# Tuning a helical minibinder against a molybdopterin synthase sulfur carrier subunit

The binder covered a surface of strands and loops on its target, the molybdopterin synthase sulfur carrier subunit from Euwallacea. Nonpolar side chains made up much of this patch, with polar and charged groups around them. The binder, a 92-residue miniprotein, met it with its second and third helices and the loop between them.

Target sequence: MVVKVKLLLFARARELAGKSVDTLILPDALSCHNLLEIIVKQYSLQQIKSNILISVNQDLCHIEDHLSLSEGDEVAIIPPLSGG

Starting binder sequence: GPEELKEIIRKLIKELIKKNPELRILVIIFLEEDDEEQGKILIRIIIKFLIKLVEKYLGEDSEIAKELIKFLKEMEGISPEEFKEFIKRVLQ

A model of the two together, with the target as the first chain:
Amino acid sequence: MVVKVKLLLFARARELAGKSVDTLILPDALSCHNLLEIIVKQYSLQQIKSNILISVNQDLCHIEDHLSLSEGDEVAIIPPLSGG
Amino acid sequence: GPEELKEIIRKLIKELIKKNPELRILVIIFLEEDDEEQGKILIRIIIKFLIKLVEKYLGEDSEIAKELIKFLKEMEGISPEEFKEFIKRVLQ
């Protein structure tokens, strides 16, 4: 099934996406890897893909983690430091 | 004494930042963030990560870990401006 989450984009991710906040519809069960792939494609973040950190409700997500998302969850996109 | 505890807390947080690249990334992005609401969100992410590191490295049963976690939880509600000043002091 799908849920609507709040997406927060910081620093370079905000600049590339052209927005700091969005609402995104996601599967309610997915890996952190799949979440990363969805976000990179949706917001054209290929330039910073290899070093993005993702948090879900303030917990950093590890690539192999299985996520169970609920309506209204917060997903934060934290880019790498380069590109100032 | 309380002043000595604050010095110990600052040293511990500095070492955690130094040893953990993900925490360094979060701290640097926070220091550059000008938006108040996004700054508040970054504070919560940083504090939650710090608490996890304290529990991992010190164990939650040690007295210094309990005091550090208490201090960190009290910091969750402060303004981004105040948290920036705290981080700058830690990094001195």
């Amino acid at each position: 099934m799908v849920v609507k989450v709040k997406l927060l984009l910081f620093a370079r991710a905000r600049e590339l996406a052209g927005k700091s906040v969005d609402t995104l519809i996601l599967p309610d069960a997915l890996s952190c890897h799949n979440l990363l792939e969805i976000i990179v494609k949706q917001y054209s973040l290929q330039q910073i893909k290899s070093n993005i950190l993702i948090s879900v409700n303030q917990d950093l997500c590890h690539i192999e983690d299985h996520l169970s998302l609920s309506e209204g969850d917060e997903v934060a996109i934290i880019p790498p430091l380069s590109g100032g | 004494g309380p002043e000595e505890l604050k010095e110990i807390i600052r040293k511990l947080i500095k070492e955690l930042i130094k040893k953990n690249p993900e925490l360094r990334i979060l701290v640097i992005i926070f220091l550059e963030e000008d938006d108040e609401e996004q700054g508040k969100i970054l504070i919560r992410i940083i504090i939650k990560f710090l608490i996890k590191l304290v529990e991992k490295y010190l164990g939650e049963d040690s007295e210094i870990a309990k005091e550090l976690i208490k201090f960190l939880k009290e910091m969750e509600g402060i303004s981004p401006e105040e948290f920036k000043e705290f981080i700058k002091r830690v990094l001195q």

All structures here were computed, and each effect reflects how a structure prediction model judged the interface, with nothing measured.

In the starting model, the binder's helix 2 lay against target residues L53, L60, I78, P79 and L81. Helix 3 ran from the target's L8 and F10 to its loop at N57 to L60, and the connecting loop faced the target's R14. Each step mutated the parent, meaning the best design up to that point, and was compared with it.

## Step 1: Q38R/R44D

Both mutations lay in the binder's helix 3. Q38 packed on target F10 and hydrogen-bonded to R14 and to the backbone of L9 and S20, while R44 only grazed target Q58.

The pair was predicted to be harmless but no improvement, so the parent stayed. R38 kept the backbone bonds and the F10 packing, but put a positive charge near R14 in place of a hydrogen bond. D44 packed on Q58. Elsewhere, binder I41 and I45 gained contacts with target E74 and S55, while E22 left L60 and K48 lost its salt bridge to D59. Gains and losses may have offset each other.

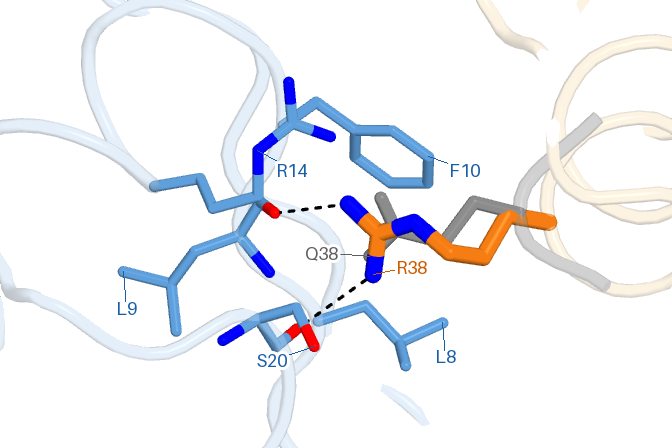
Q38R, with the old side chain in gray, the new one in orange, and target residues L8, L9, F10, R14 and S20 in blue. These views use one predicted model apiece and draw its polar contacts as dashes; the text counts only contacts that most of the models share.

## Step 2: I45S

Binder I45, in helix 3, packed against target Q58. This step exchanged its branched hydrocarbon for a small, polar serine.

By the model, the mutant was far less likely to bind, and it was discarded. It could not be placed on the target with confidence, so no new contacts could be read. Losing nonpolar bulk, introducing a hydroxyl, or both could have been responsible.

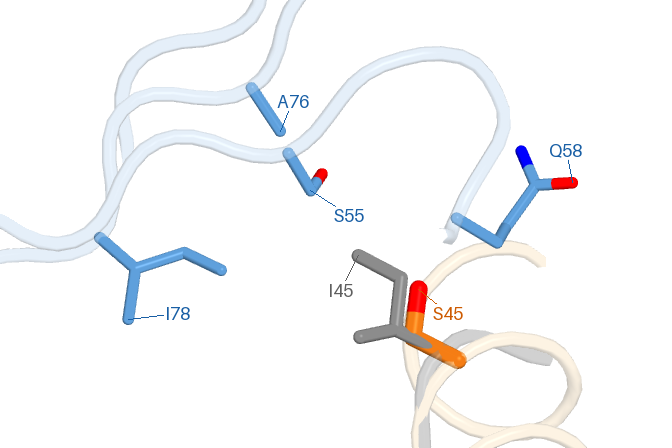
I45S with target residues S55, Q58, A76 and I78.

## Step 3: L42M

One turn earlier in helix 3, binder L42 rested on the aromatic ring of target F10.

Methionine was predicted to be harmless, though with no gain it was not adopted. M42 packed on F10 as well. The two side chains are similar in volume and both nonpolar, which probably let either cover the ring.

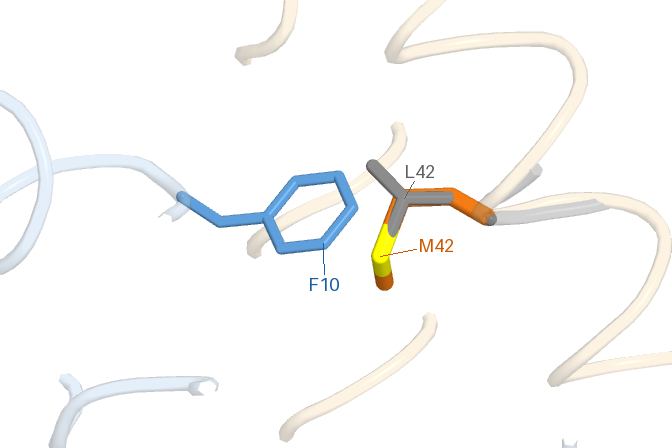
L42M beside target F10.

## Step 4: R44N

Binder R44, with its marginal contact to target Q58, was now changed alone, to a shorter, neutral amide.

The modelled likelihood of binding hardly moved, and the parent was retained. N44 packed on Q58. As in step 1, binder K48 lost its salt bridge to D59 and E22 lost contact with L60. Neither those contacts nor the charge at position 44 seemed essential in this parent.

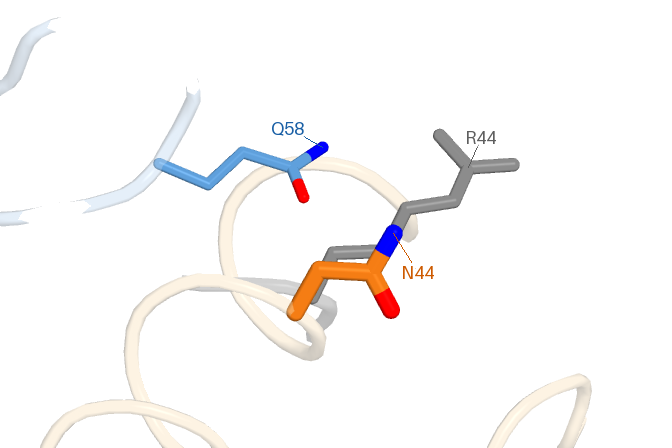
R44N next to target Q58.

## Step 5: I45V

This mutation returned to binder I45 and its packing on target Q58. Valine keeps isoleucine's branch at the beta carbon but is one carbon shorter.

The change was predicted to be harmful and was dropped, although it cost less than serine had. V45 still touched Q58, while binder E22 lost its contact with L60. Since valine is also nonpolar, the loss suggested that how fully the side chain filled its space mattered.

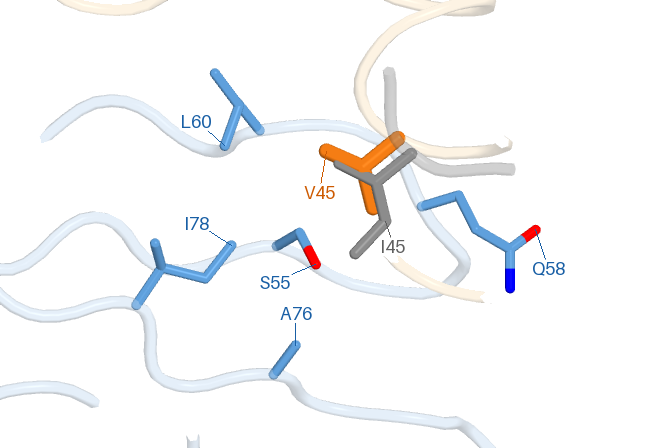
I45V among target residues S55, Q58, L60, A76 and I78.

## Step 6: I45A

Alanine cut the same isoleucine, the binder's contact with target Q58, back to a methyl group.

The model found this design much less likely to bind, and the parent stood. As with serine, no reliable bound arrangement emerged. Alanine has no hydroxyl and favors helices, so missing bulk was the simplest explanation for both results, with valine in between. A residue with a modest-looking contact can still be central to an interface.

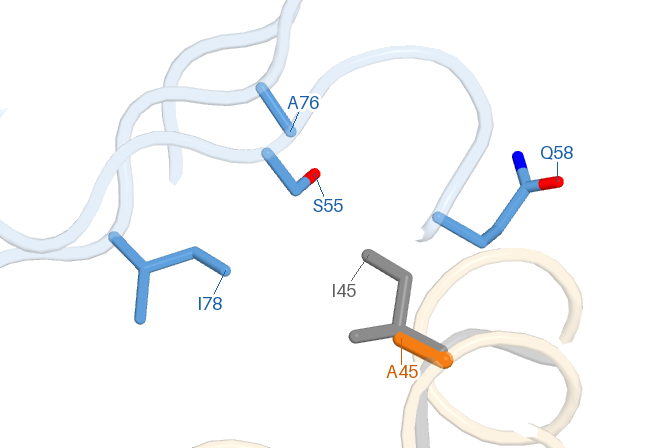
I45A shown with target S55, Q58, A76 and I78.

## Step 7: K52R

Farther along helix 3, binder K52 formed a salt bridge with target D59.

Arginine was predicted to be harmless, and the lysine remained. R52 made the same salt bridge, so either long, positive side chain apparently could reach the carboxylate.

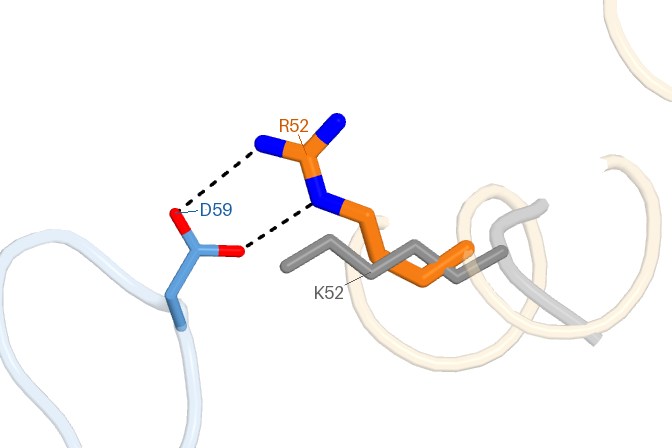
K52R opposite target D59.

## Step 8: L42F

Binder L42, which lay on target F10, was replaced by a larger, aromatic residue.

This made binding less likely, by the model, and the mutation was not kept. F42 packed on F10 and also reached target I78, yet the added contact brought no benefit. Given that flexible methionine was tolerated, a rigid ring may have been too bulky for the space.

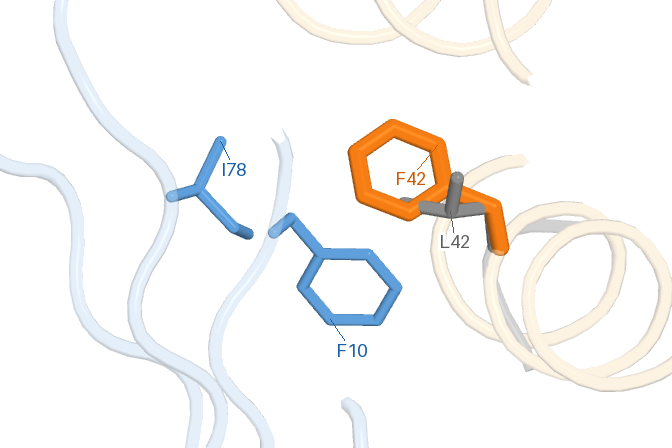
L42F with target F10 and I78.

## Step 9: I28D

In the binder's helix 2, I28 packed on L81, near the target's C terminus. The mutation substituted a short, negatively charged side chain.

It was predicted to be helpful, and the I28D design became the parent. D28 still touched L81, but neighboring contacts shifted: binder I25 moved from L81 to P80, L26 gained L53, and I29 gained I78. Aspartate formed no salt bridge with the target, so the benefit may have come from a slightly different seating of helix 2.

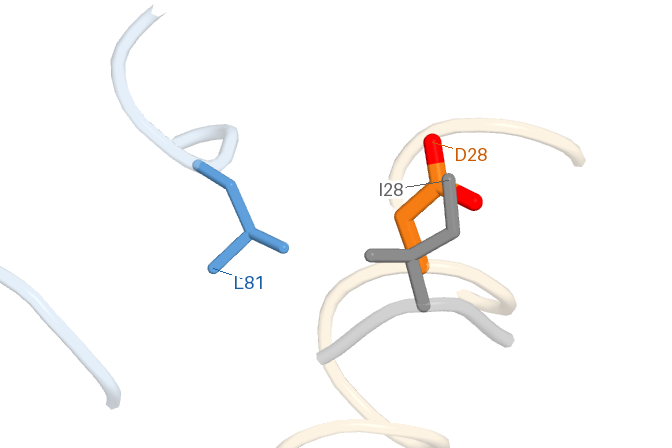
I28D alongside target L81.

## Step 10: E33K

E33, in the binder loop between helices 2 and 3, formed a salt bridge with target R14. Lysine reversed its charge.

The reversal was predicted to be harmful, leaving the parent in place. K33 sat near R14, positive against positive. Binder Q38 also lost its hydrogen bond to R14, I41 left F10, and I29 left P80. New packing by I29 on F10 and A11, and by I45 on L60, did not compensate. Turning an attraction into a repulsion was the likely cause.

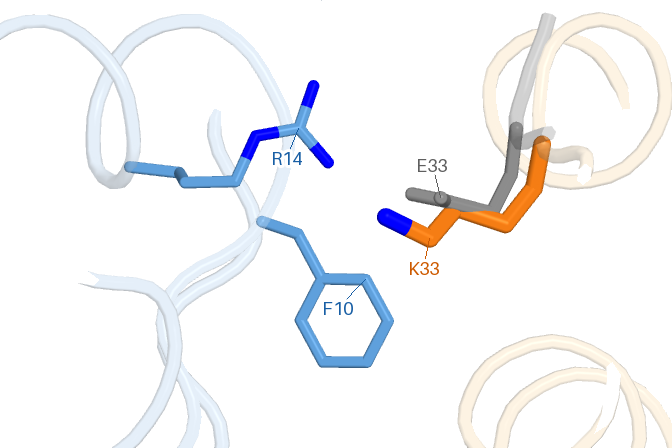
E33K near target F10 and R14.

## Step 11: I25V

Binder I25, in helix 2, packed on target L53 and P80.

Shortening it to valine was harmless in the prediction, but offered no advantage and was not carried forward. V25 kept both contacts. The same substitution had been unfavorable at position 45, so the extra carbon seemed to matter less here.

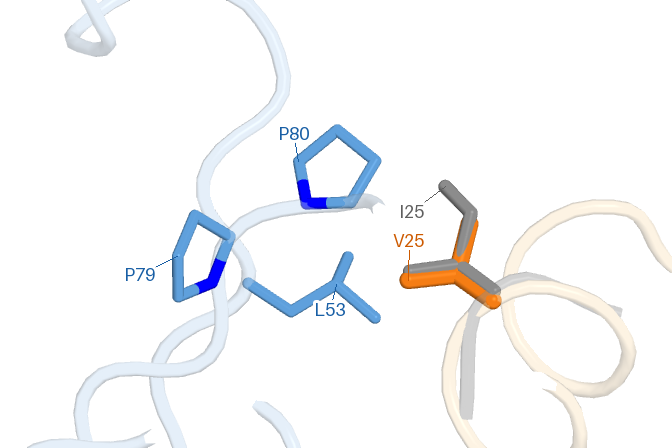
I25V with target L53, P79 and P80.

## Step 12: F49Y/K52I

Two helix 3 residues changed together: binder F49, which packed on target L60, and K52, the salt-bridge partner of target D59.

By the model, the double mutant was about as likely to bind as the parent, which was retained. Y49 kept an aromatic ring on L60. I52 made no consistent contact with the target, and binder K48 stopped packing on D59. The salt bridge from position 52 therefore looked dispensable, unless the tyrosine masked its loss.

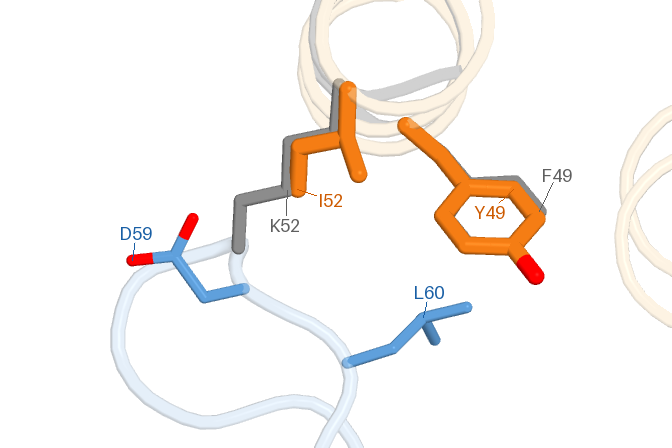
F49Y/K52I with target D59 and L60.

## Step 13: L26I/I41S

Binder L26, in helix 2, packed on target L53 and I78. I41, in helix 3, packed on target L8 and F10.

Together the mutations made the design more likely to bind, by the model, and both joined I28D in the new parent. I26 kept L53 and I78 and added L60, whereas S41 only brushed L8 and F10. Isoleucine's branching may have suited that nonpolar cluster, but neither mutation was tried alone, so the gain could not be assigned. A large side chain at position 41 was at least unnecessary in this combination.

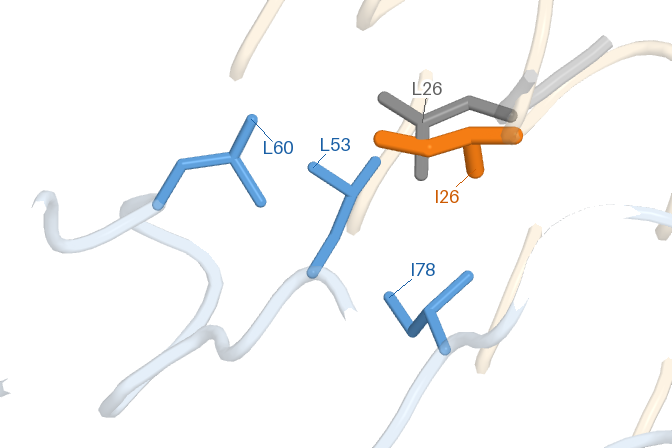
L26I against target L53, L60 and I78.

## Step 14: I29Q

Binder I29, in helix 2, now packed on target I78 and L81. Glutamine offered a longer side chain with a polar tip.

The prediction was that this was harmful, and it was set aside. Q29 kept I78, reached F10 and hydrogen-bonded to the backbone of P79, but lost L81. An amide must shed water to enter a nonpolar site, and the new bond probably did not repay that cost and the lost packing.

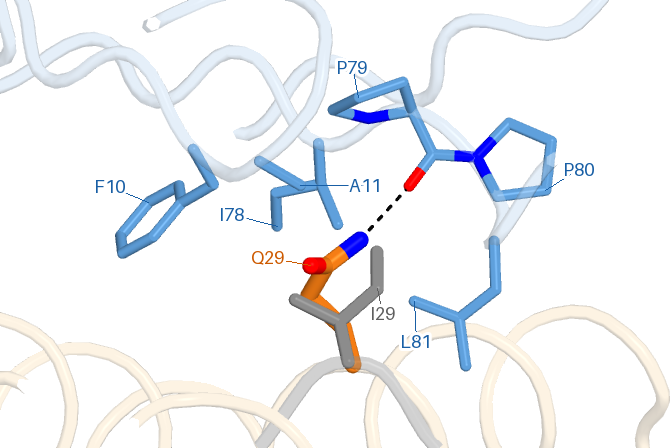
I29Q amid target F10, A11, I78, P79, P80 and L81.

## Step 15: D28M

In the current parent, binder D28 made only faint contact with target L81. Methionine made the position nonpolar again.

This was predicted to be harmless, with no gain, so aspartate stayed. M28 packed on L81, and binder I25 moved from P80 back to L81, while I29 lost I78 and L81. Because methionine did as well as aspartate, neither negative charge nor the contact shifts of step 9 seemed required. Moving away from beta-branched isoleucine may have been what counted, but the contacts did not settle it.

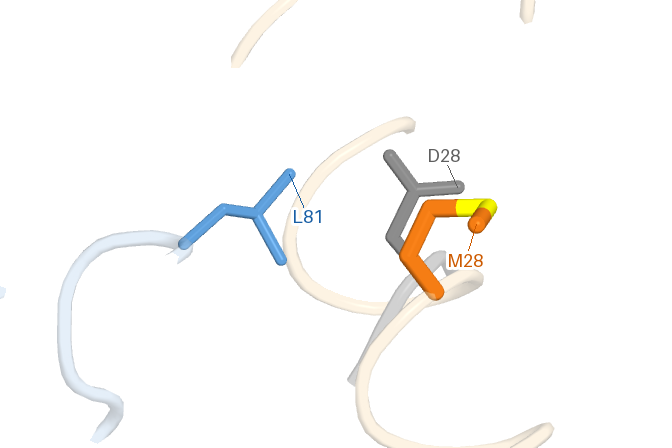
D28M beside target L81.

## Step 16: L42V/I45L

Binder L42 packed on target F10 and I45 on target Q58. Both helix 3 positions stayed aliphatic, one shrinking and the other moving its branch point.

The combination was predicted to be severely harmful and was rejected. V42 and L45 kept the same partners, binder I29 gained F10, and E22 lost a hydrogen bond to target H62. These small differences did not account for so large a drop. A poorer fit at position 45 would agree with its earlier sensitivity, but valine at 42 could also have been responsible.

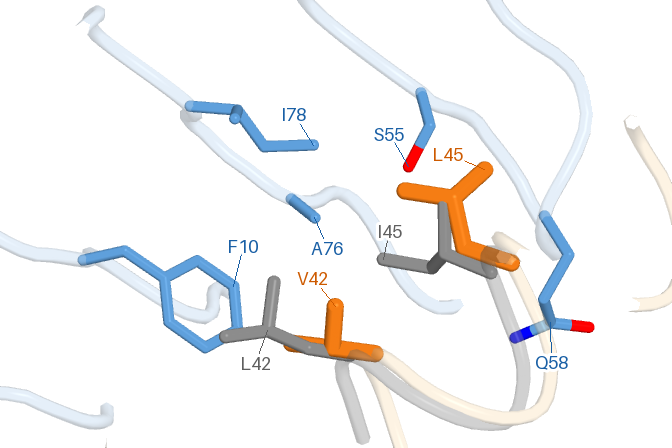
L42V/I45L with target F10, S55, Q58, A76 and I78.

## Step 17: I29V

Binder I29, lying against target I78 and L81, was shortened by one carbon.

The model judged the result more likely to bind, and it became the parent. V29 retained both partners, so contacts alone did not explain the gain. Read alongside the glutamine result, it suggested that a compact, nonpolar side chain fitted this spot best.

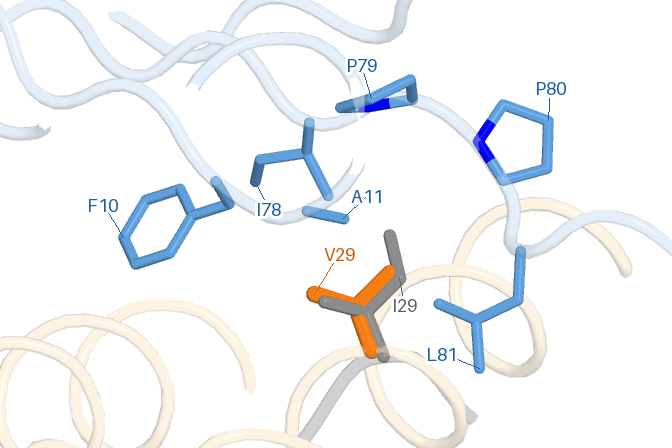
I29V among target F10, A11, I78, P79, P80 and L81.

## What this target wants from a binder

The best design carried L26I/I28D/I29V/I41S. By the model, it was far more likely to bind than the starting design, and its interface was predicted with confidence.

Final binder sequence: GPEELKEIIRKLIKELIKKNPELRIIVDVFLEEDDEEQGKSLIRIIIKFLIKLVEKYLGEDSEIAKELIKFLKEMEGISPEEFKEFIKRVLQ

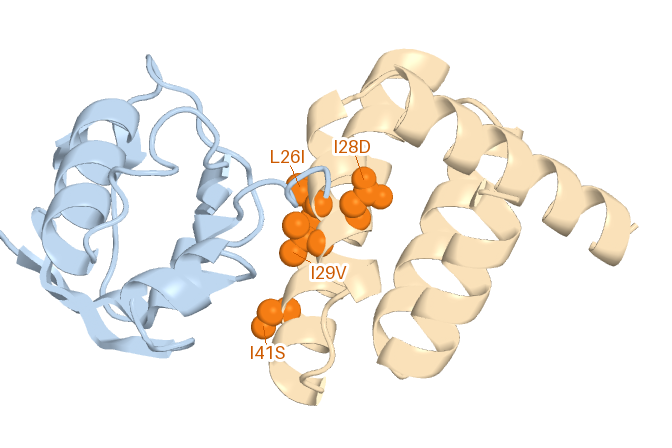
The final complex, with the target in pale blue, the binder in pale orange, and side chains that differ from the start as orange spheres.

In helix 3, the predictions favored isoleucine at position 45, against target Q58, and a medium-sized nonpolar residue, leucine or methionine, at position 42 on target F10. In helix 2, they favored aliphatic side chains over the target's L53, L60, I78, P80 and L81: isoleucine or valine at 25, valine at 29, and isoleucine at 26, the last tested only together with serine at 41. Position 28 did better with aspartate than isoleucine, and accepted methionine equally.

Among the polar contacts, the predictions favored keeping binder E33 opposite target R14. In the final model, binder Q38 also bonded to the S20 backbone, E22 to H62 and K48 to the N57 backbone, while R44 paired with E74, and K48 and K52 with D59. Positions 38, 44 and 52 had tolerated substitution in earlier parents, as had the aromatic residue at 49 on target L60.

The predictions argued against shrinking position 45, combining valine at 42 with leucine at 45, and placing phenylalanine at 42, glutamine at 29 or a positive charge at 33. Overall, they favored side chains whose size and shape matched the target's surface, and an extra contact was no guarantee of improvement.